# Mutating a minibinder against an Aquificales nucleotidyltransferase domain

The target is a polymerase beta nucleotidyltransferase domain-containing protein from Aquificales.

Target sequence: MRLYDFEKKALKRIFEDFDGEIYIFGSRLKNDKKGGDIDIILKPKKKLFLKDILKIQAKYFLLTDTNIDIIQYDENNPFIKEVMKNAKKLDLSSL

Starting minibinder: MFIEELKELIDRIPLSDVRSLARDMAEFFRNYGRDPDIYYEAVKVIFESLKKKLEEKGEEIEEEDLAIIVFAIFRLALRALRR

A model of the two together, with the target as the first chain:
């Protein structure tokens, strides 16, 4: 998993009170490419609304000047279930 | 009338795609110039339109949270305009 220090710091701050699981997928799990947007799947204990996701993305941009892509987990979405097979759980305490 | 054009742009773009909104706003500003009065009016229109669009989806939002979202979108649009 490839994250710069400023990205780790922003993720810890944004998700410090988040109740649920956070997964990273996409290009940040691969060694063959630099950069790219961080792709996140959120599996919250309490379902998030669109305003909650927009707020998280806005705060991340204001802290880092880069973008984050967020998807809320949906067990009925086959695309998300397929992506979850290779997604890596993010442990905020280890950042 | 740029206000109506901006409202129509905001209405067409899904809120889940903030980067596309910011990119289209940058193109909008490029066409109308870099006038601070246009920017001021655009911020007001974006704030009101986004609030209304969220309310239409059944979501109430605190104005402070909405202001953060609008500030981020506008900053992203201004960055895209400079490119």
């Amino acid at each position: 998993m490839r994250l710069y220090d400023f990205e780790k710091k922003a993720l810890k701050r944004i998700f410090e009170d988040f109740d649920g699981e956070i997964y990273i997928f996409g290009s940040r799990l691969k060694n063959d490419k630099k950069g790219g947007d961080i792709d996140i799947i959120l599996k919250p204990k309490k379902k998030l609304f669109l305003k909650d996701i927009l707020k998280i993305q806005a705060k991340y941009f204001l802290l880092t000047d880069t973008n984050i892509d967020i998807i809320q987990y949906d067990e009925n979405n086959p695309f998300i279930k397929e992506v979850m097979k290779n997604a890596k759980k993010l442990d905020l305490s280890s950042l | 009338m740029f206000i109506e054009e901006l409202k129509e742009l905001i209405d067409r773009i899904p809120l889940s795609d903030v980067r596309s909104l910011a990119r289209d706003m940058a193109e909008f500003f490029r066409n109308y110039g870099r006038d601070p009065d246009i920017y001021y009016e655009a911020v007001k229109v974006i704030f009101e339109s986004l609030k209304k669009k969220l309310e239409e989806k059944g979501e109430e939002i605190e104005e402070e949270d909405l202001a953060i979202i609008v500030f981020a979108i506008f900053r992203l649009a201004l960055r895209a305009l400079r490119r």

Every structure and outcome here is a computed prediction, with no laboratory measurement of affinity behind it.

## 1. Positions 59 and 60, with 79

The first mutant changes the binder's glutamate 59 to aspartate and glutamate 60 to tryptophan, both in a loop, and arginine 79 to asparagine in helix 4. Predicted affinity falls. Neither the starting design nor the mutant can be placed reliably on the target, so there are no contacts to explain the drop.

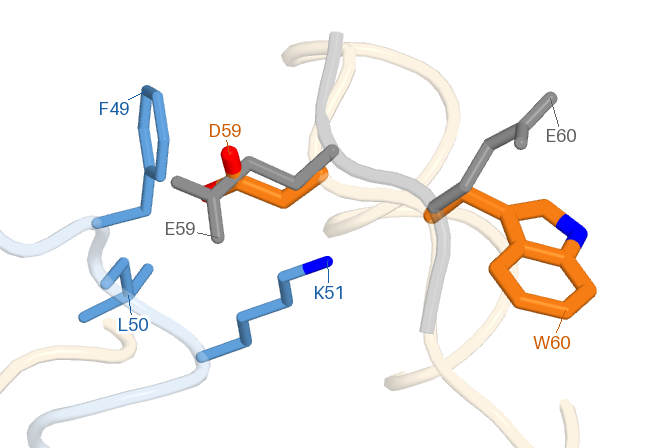
Glutamate 59 to aspartate and glutamate 60 to tryptophan near target Phe49, Leu50 and Lys51, with old side chains gray, new ones orange and target residues blue. Each close-up shows one of several predicted models, with close polar atoms joined by dashes; the text goes by what most predictions agree on, which may be fewer bonds.

## 2. Positions 54, 59 and 65

Again from the start, the binder takes leucine 54 to isoleucine in helix 3, glutamate 59 to glutamine, and aspartate 65 to leucine in helix 4. The modelled interface deteriorates. The mutant sheds negative charge, but its placement remains too uncertain to say whether that matters.

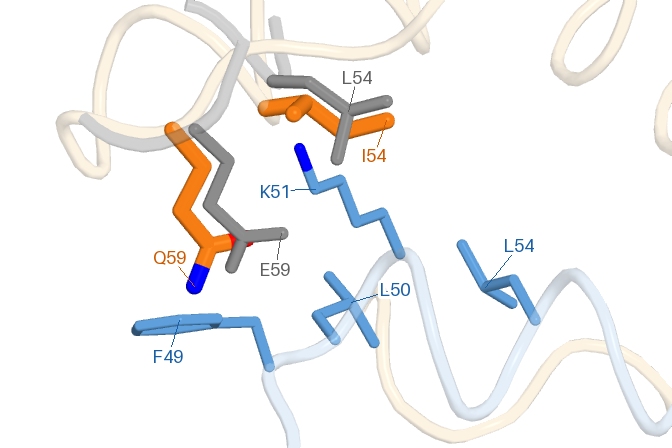
Glutamate 59 to glutamine and leucine 54 to isoleucine, with target Phe49, Leu50, Lys51 and Leu54.

## 3. Position 79

Changing arginine 79 to phenylalanine on its own lowers predicted affinity. An aromatic ring replaces a flexible, positively charged side chain, and there is still no dependable binding arrangement to interpret.

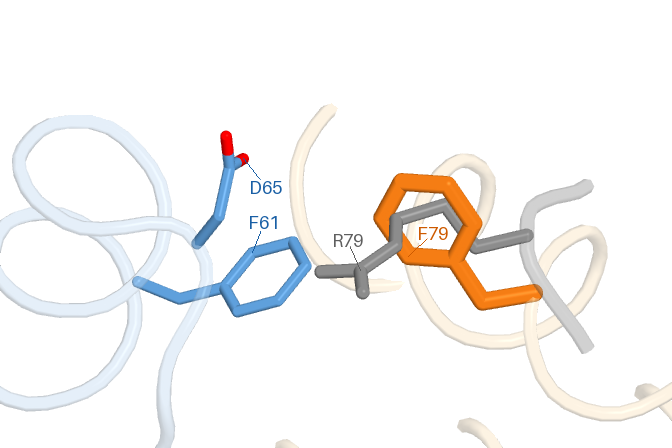
Arginine 79 to phenylalanine, with target Phe61 and Asp65.

## 4. Position 24

With aspartate 24 to lysine, a charge reversal in helix 2, the modelled interface improves. The binder now adopts a credible position, yet its Lys24 makes no lasting contact with the target. The benefit is presumably indirect, perhaps through overall charge or the binder's own fold. This becomes the best design so far.

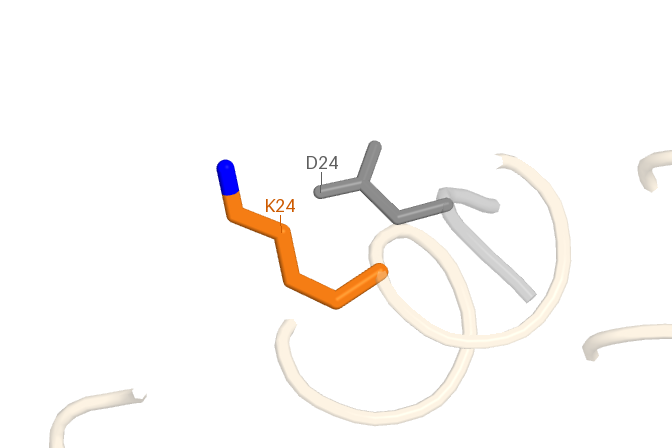
Aspartate 24 to lysine, with no target residue near enough to draw.

## 5. Position 76

Next comes leucine 76 to methionine in helix 4, and predicted affinity rises. Both side chains rest against target Phe61, but unbranched methionine may mould itself to the ring more easily. The gain comes even though binder Val18 loses its packing with target Leu54 and Gln57 and its backbone hydrogen bond to that glutamine. Met76 is kept alongside Lys24.

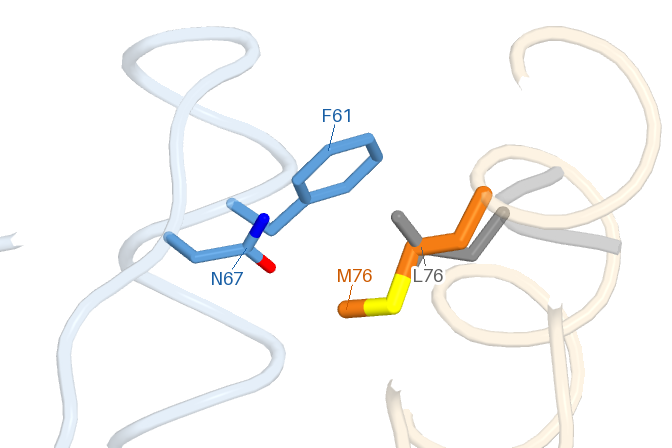
Leucine 76 to methionine, with target Phe61 and Asn67.

## 6. Position 76 again

When methionine 76 goes to phenylalanine, the modelled interface deteriorates sharply. Methionine lay against target Phe61, whereas this mutant has no trustworthy placement. Since leucine and methionine both fit, a rigid ring may be too bulky here.

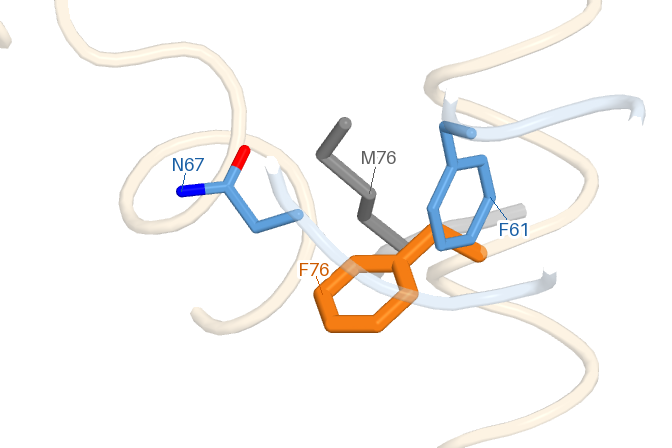
Methionine 76 to phenylalanine, with target Phe61 and Asn67.

## 7. Positions 19, 54 and 59

This mutant combines arginine 19 to asparagine in helix 2, leucine 54 to valine and glutamate 59 to isoleucine. Predicted affinity falls steeply, and the binding arrangement becomes uncertain.

In the best design so far, binder Arg19 forms salt bridges with target Asp37 and Asp69 and leans on target Asn67. Binder Leu54 touches target Leu50 and Lys51. Binder Glu59 lies along target Phe49, Leu50 and Lys51, hydrogen bonding to the backbone of the last two. Asparagine lacks the charge, valine the reach and isoleucine the hydrogen-bonding group, so any of them could be responsible.

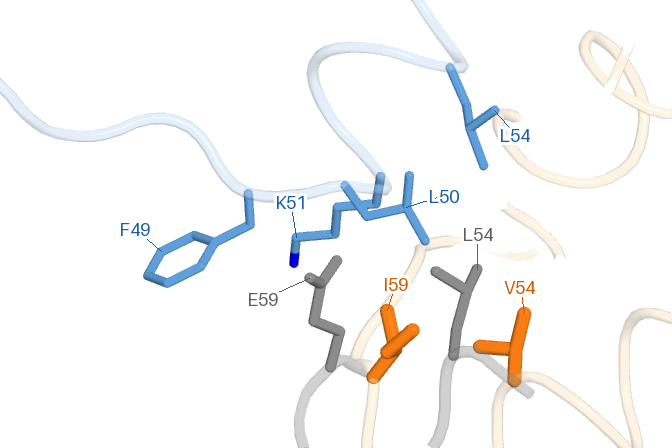
Glutamate 59 to isoleucine and leucine 54 to valine, with target Phe49, Leu50, Lys51 and Leu54.

## 8. Position 65

Mutating the binder's aspartate 65 to glutamine brings a large fall in predicted affinity. The aspartate sits against target Lys55 and forms a salt bridge with it; with glutamine, the complex can no longer be modelled with confidence. Glutamine is polar but longer and neutral, which suggests that the charge pair helps anchor helix 4.

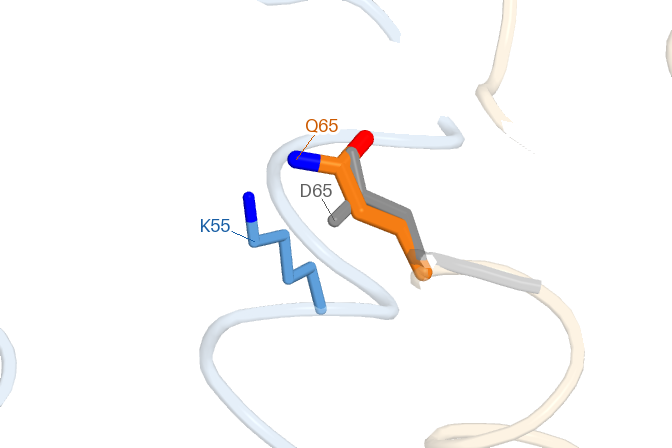
Aspartate 65 to glutamine near target Lys55, with the mutant overlaid on the earlier design's pose.

## 9. Position 69

The binder's isoleucine 69 goes to methionine, in helix 4, and the modelled interface deteriorates. Isoleucine nestles against target Leu54 and Lys55. Methionine keeps those partners and also reaches target Lys51, so added contact does not guarantee a better fit. The compact, branched shape of isoleucine may suit this spot better.

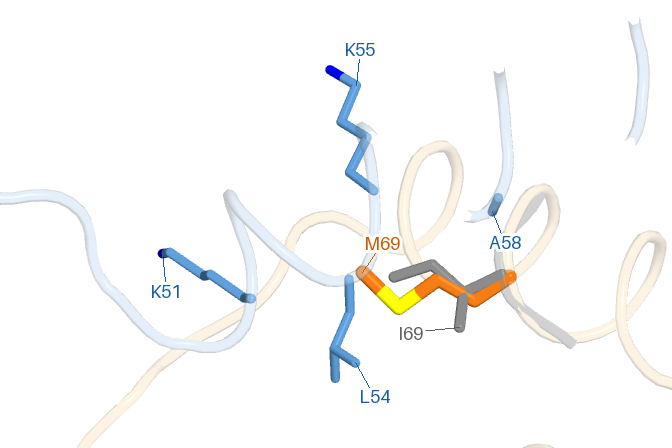
Isoleucine 69 to methionine, with target Lys51, Leu54, Lys55 and Ala58.

## 10. Position 79

With arginine 79 to histidine, predicted affinity falls. Arginine donates a hydrogen bond to the backbone of target Asp65, while histidine gives that up and settles against target Phe61. Shorter and mostly uncharged, it is probably a poor partner for this acidic target loop.

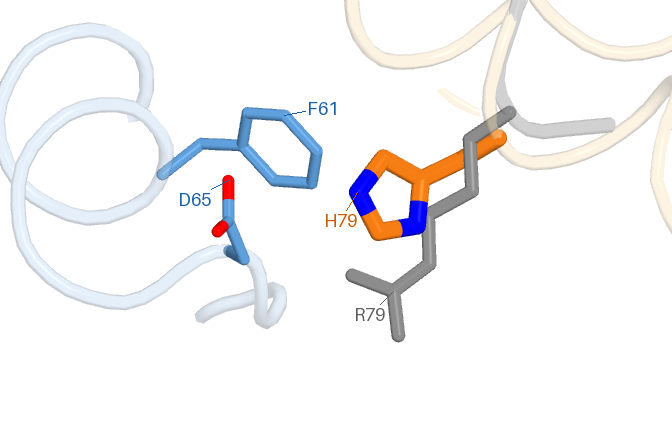
Arginine 79 to histidine, with target Phe61 and Asp65.

## 11. Position 69

Changing the binder's isoleucine 69 to leucine lowers predicted affinity. Leucine still meets target Leu54 but loses target Lys55. The two side chains are isomers, so this result, like the one for methionine, points to shape mattering beyond hydrophobicity.

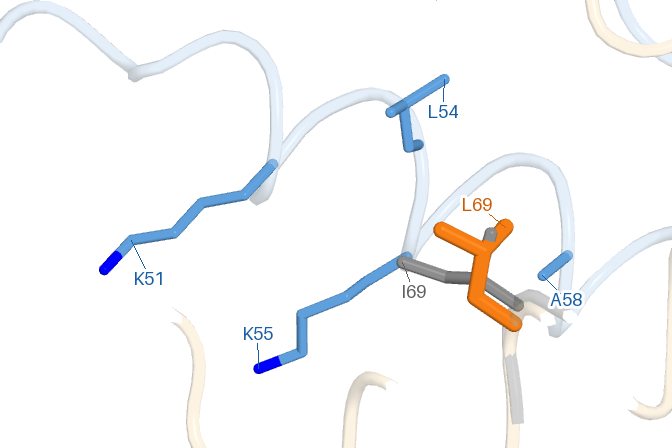
Isoleucine 69 to leucine, with target Lys51, Leu54, Lys55 and Ala58.

## 12. Position 19

After arginine 19 to valine, the modelled interface deteriorates. Valine preserves the contact with target Asn67 but cannot form the salt bridges to target Asp37 and Asp69. Leaving those acidic residues without a positive partner is the likely cost.

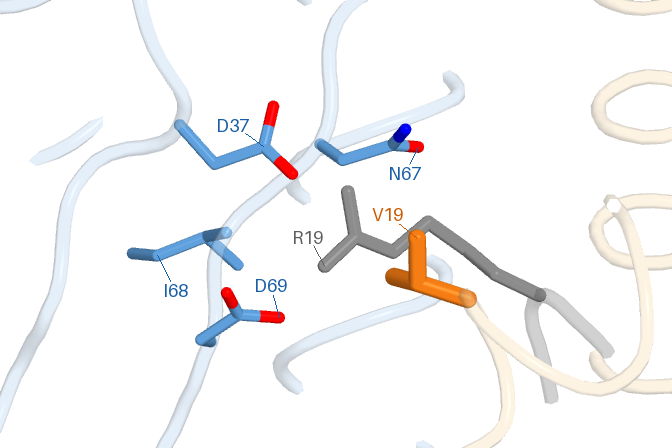
Arginine 19 to valine, with target Asp37, Asn67, Ile68 and Asp69.

## 13. Positions 15, 54 and 60

Here the binder takes leucine 15 to valine in a loop, leucine 54 to alanine and glutamate 60 to glutamine. Predicted affinity plunges, and no reliable placement remains.

Both binder leucines had touched target Leu50, with Leu54 also meeting target Lys51. Binder Glu60 hydrogen bonded to that lysine through its backbone, which glutamine could in principle also do. Shrinking the hydrophobic cover around target Leu50 is therefore a plausible cause, though the mutations cannot be separated.

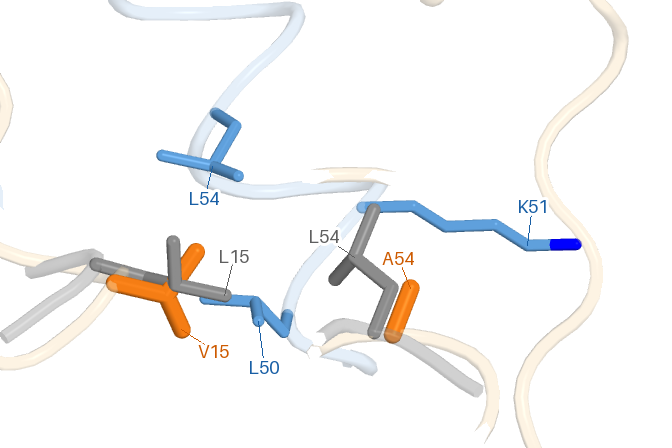
Leucine 15 to valine and leucine 54 to alanine, with target Leu50, Lys51 and Leu54.

## 14. Positions 71 and 79

Helix 4 receives phenylalanine 71 to lysine and arginine 79 to lysine. The modelled interface improves greatly.

Binder Lys71 touches target Leu62 as the phenylalanine did, a reminder that lysine has a hydrocarbon stem able to cover a nonpolar neighbour. Binder Lys79 keeps the hydrogen bond to the backbone of target Asp65 and adds a salt bridge with that residue. Binder Arg75 also gains contact with target Leu62. The credit belongs to the pair, and both lysines enter the best design so far.

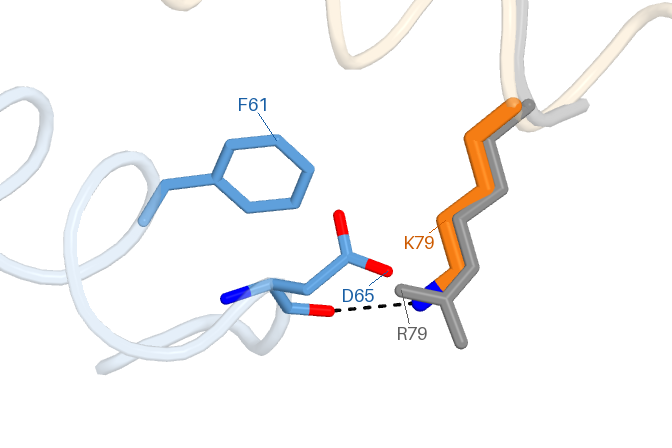
Arginine 79 to lysine, with target Phe61 and Asp65.

## 15. Positions 2, 18 and 19

The mutations are phenylalanine 2 to leucine in helix 1, with valine 18 to leucine and arginine 19 to lysine in helix 2. Predicted affinity is essentially unchanged.

Position 2 has no persistent target contact either way. Binder Leu18 presses against target Leu54, which valine only grazed, and binder Ile69 gains target Ala58. Binder Lys19 retains arginine's salt bridges and its contact with target Asn67. The extra packing brings no net benefit, and the mutant is not carried forward.

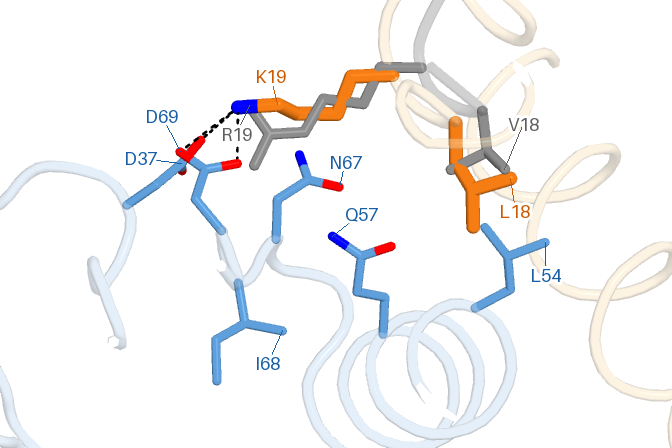
Arginine 19 to lysine and valine 18 to leucine, with target Asp37, Leu54, Gln57, Asn67 and Asp69.

## 16. Positions 15, 19 and 74

This mutant has leucine 15 to isoleucine, arginine 19 to lysine and, in helix 4, phenylalanine 74 to valine. Predicted affinity rises.

Binder Ile15 keeps target Leu50 and extends to target Leu54. Binder Lys19 again pairs with target Asp37 and Asp69, while position 74 has no steady target partner before or after. Binder Arg75 gains a hydrogen bond to the backbone of target Leu62, and binder Lys79 loses its salt bridge with target Asp65. Broader packing at position 15 may help, but no mutant tests it alone. All three mutations are kept.

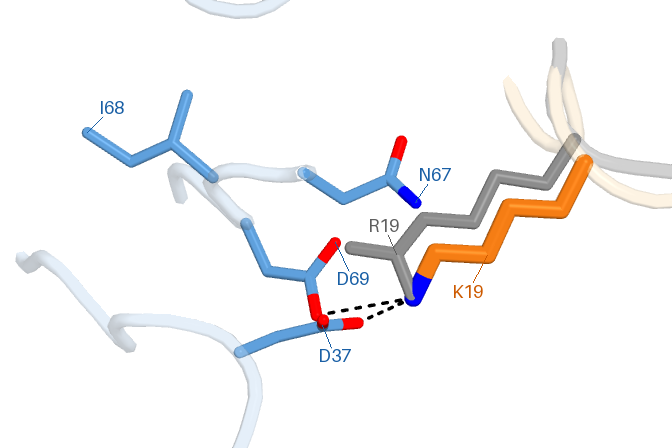
Arginine 19 to lysine, with target Asp37, Asn67, Ile68 and Asp69.

## 17. Position 18

Valine 18 to leucine now comes alone, and the modelled interface deteriorates. Leucine again makes fuller contact with target Leu54, but binder Arg75 loses its salt bridge to target Asp65. The larger side chain may nudge the binder enough to disturb helix 4.

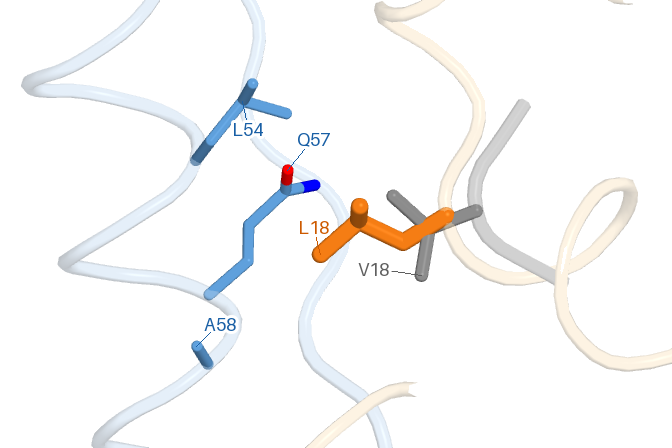
Valine 18 to leucine, with target Leu54, Gln57 and Ala58.

## 18. Position 4

Changing glutamate 4 to glycine in helix 1 leaves predicted affinity about level. Neither residue engages the target consistently. Glycine tends to destabilize helices, but no clear cost appears here, and the best design so far keeps its glutamate.

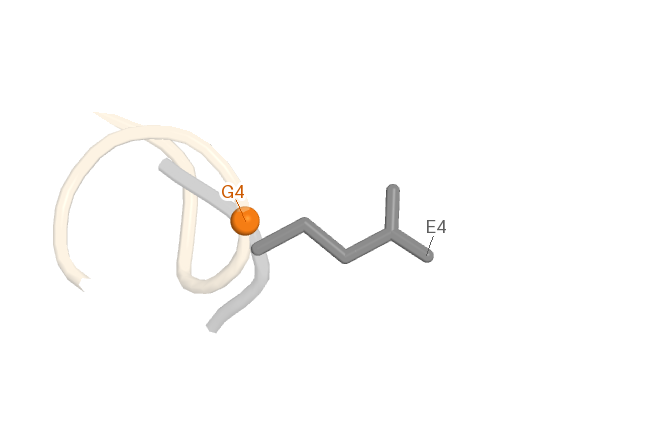
Glutamate 4 to glycine, with no target residue within drawing distance.

## 19. Positions 17 and 18

With aspartate 17 to serine, in a loop, and valine 18 to leucine, predicted affinity falls.

Binder Ser17 brushes target Gln57, where aspartate had no steady partner, and binder Leu18 spreads across target Leu54, Gln57 and Ala58. Binder Lys79 regains packing and a salt bridge with target Asp65. However, binder Arg75 loses both its contact with target Phe61 and its hydrogen bond to the backbone of target Leu62. As in mutant 17, gains at position 18 coincide with losses at Arg75, which may outweigh them.

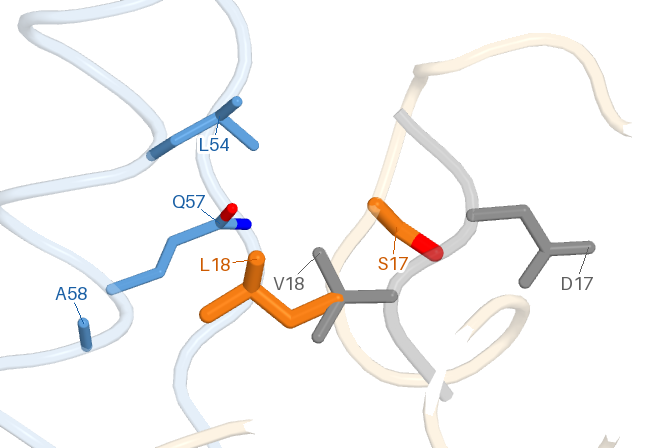
Valine 18 to leucine and aspartate 17 to serine, with target Leu54, Gln57 and Ala58.

## The resulting design

The best design overall is mutant 16, which carries Ile15, Lys19, Lys24, Lys71, Val74, Met76 and Lys79. Its interface is modelled with confidence, and its predicted affinity is far above that of the start.

Final sequence: MFIEELKELIDRIPISDVKSLARKMAEFFRNYGRDPDIYYEAVKVIFESLKKKLEEKGEEIEEEDLAIIVKAIVRMALKALRR

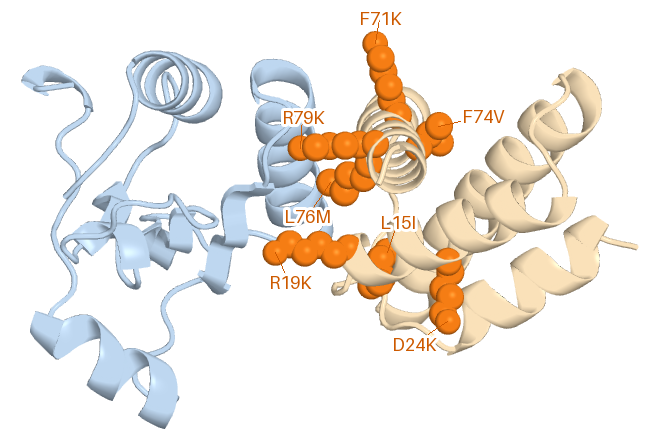
The whole final complex, with the target pale blue, the binder pale orange and side chains that differ from the start as orange spheres.

## What the predictions favor

The predictions favor a binder that lays nonpolar side chains along the target helix from Leu50 to Leu62. Binder Ile15 and Leu54 cover target Leu50, binder Ile69 fits target Leu54 and Lys55, and binder Met76 meets target Phe61. Binder Ile68, Lys71 and Ala72 complete the strip against target Ala58, Lys59 and Leu62.

Around this strip, they favor matched charges: lysine or arginine at binder position 19 for target Asp37 and Asp69, aspartate at binder position 65 for target Lys55, and binder Arg75 and a long basic residue at 79 for target Asp65. Binder Glu59 supplies hydrogen bonds to the backbone of target Leu50 and Lys51. Away from the contacts, lysine is preferred to aspartate at binder position 24.

They disfavor neutral replacements at binder positions 19 and 65, rings at 76 and 79, and leucine or methionine at 69. Leucine at 18 adds contact without any predicted gain. Shrinking binder positions 15 or 54, or replacing Glu59, also looks risky, although those changes appear only in combination.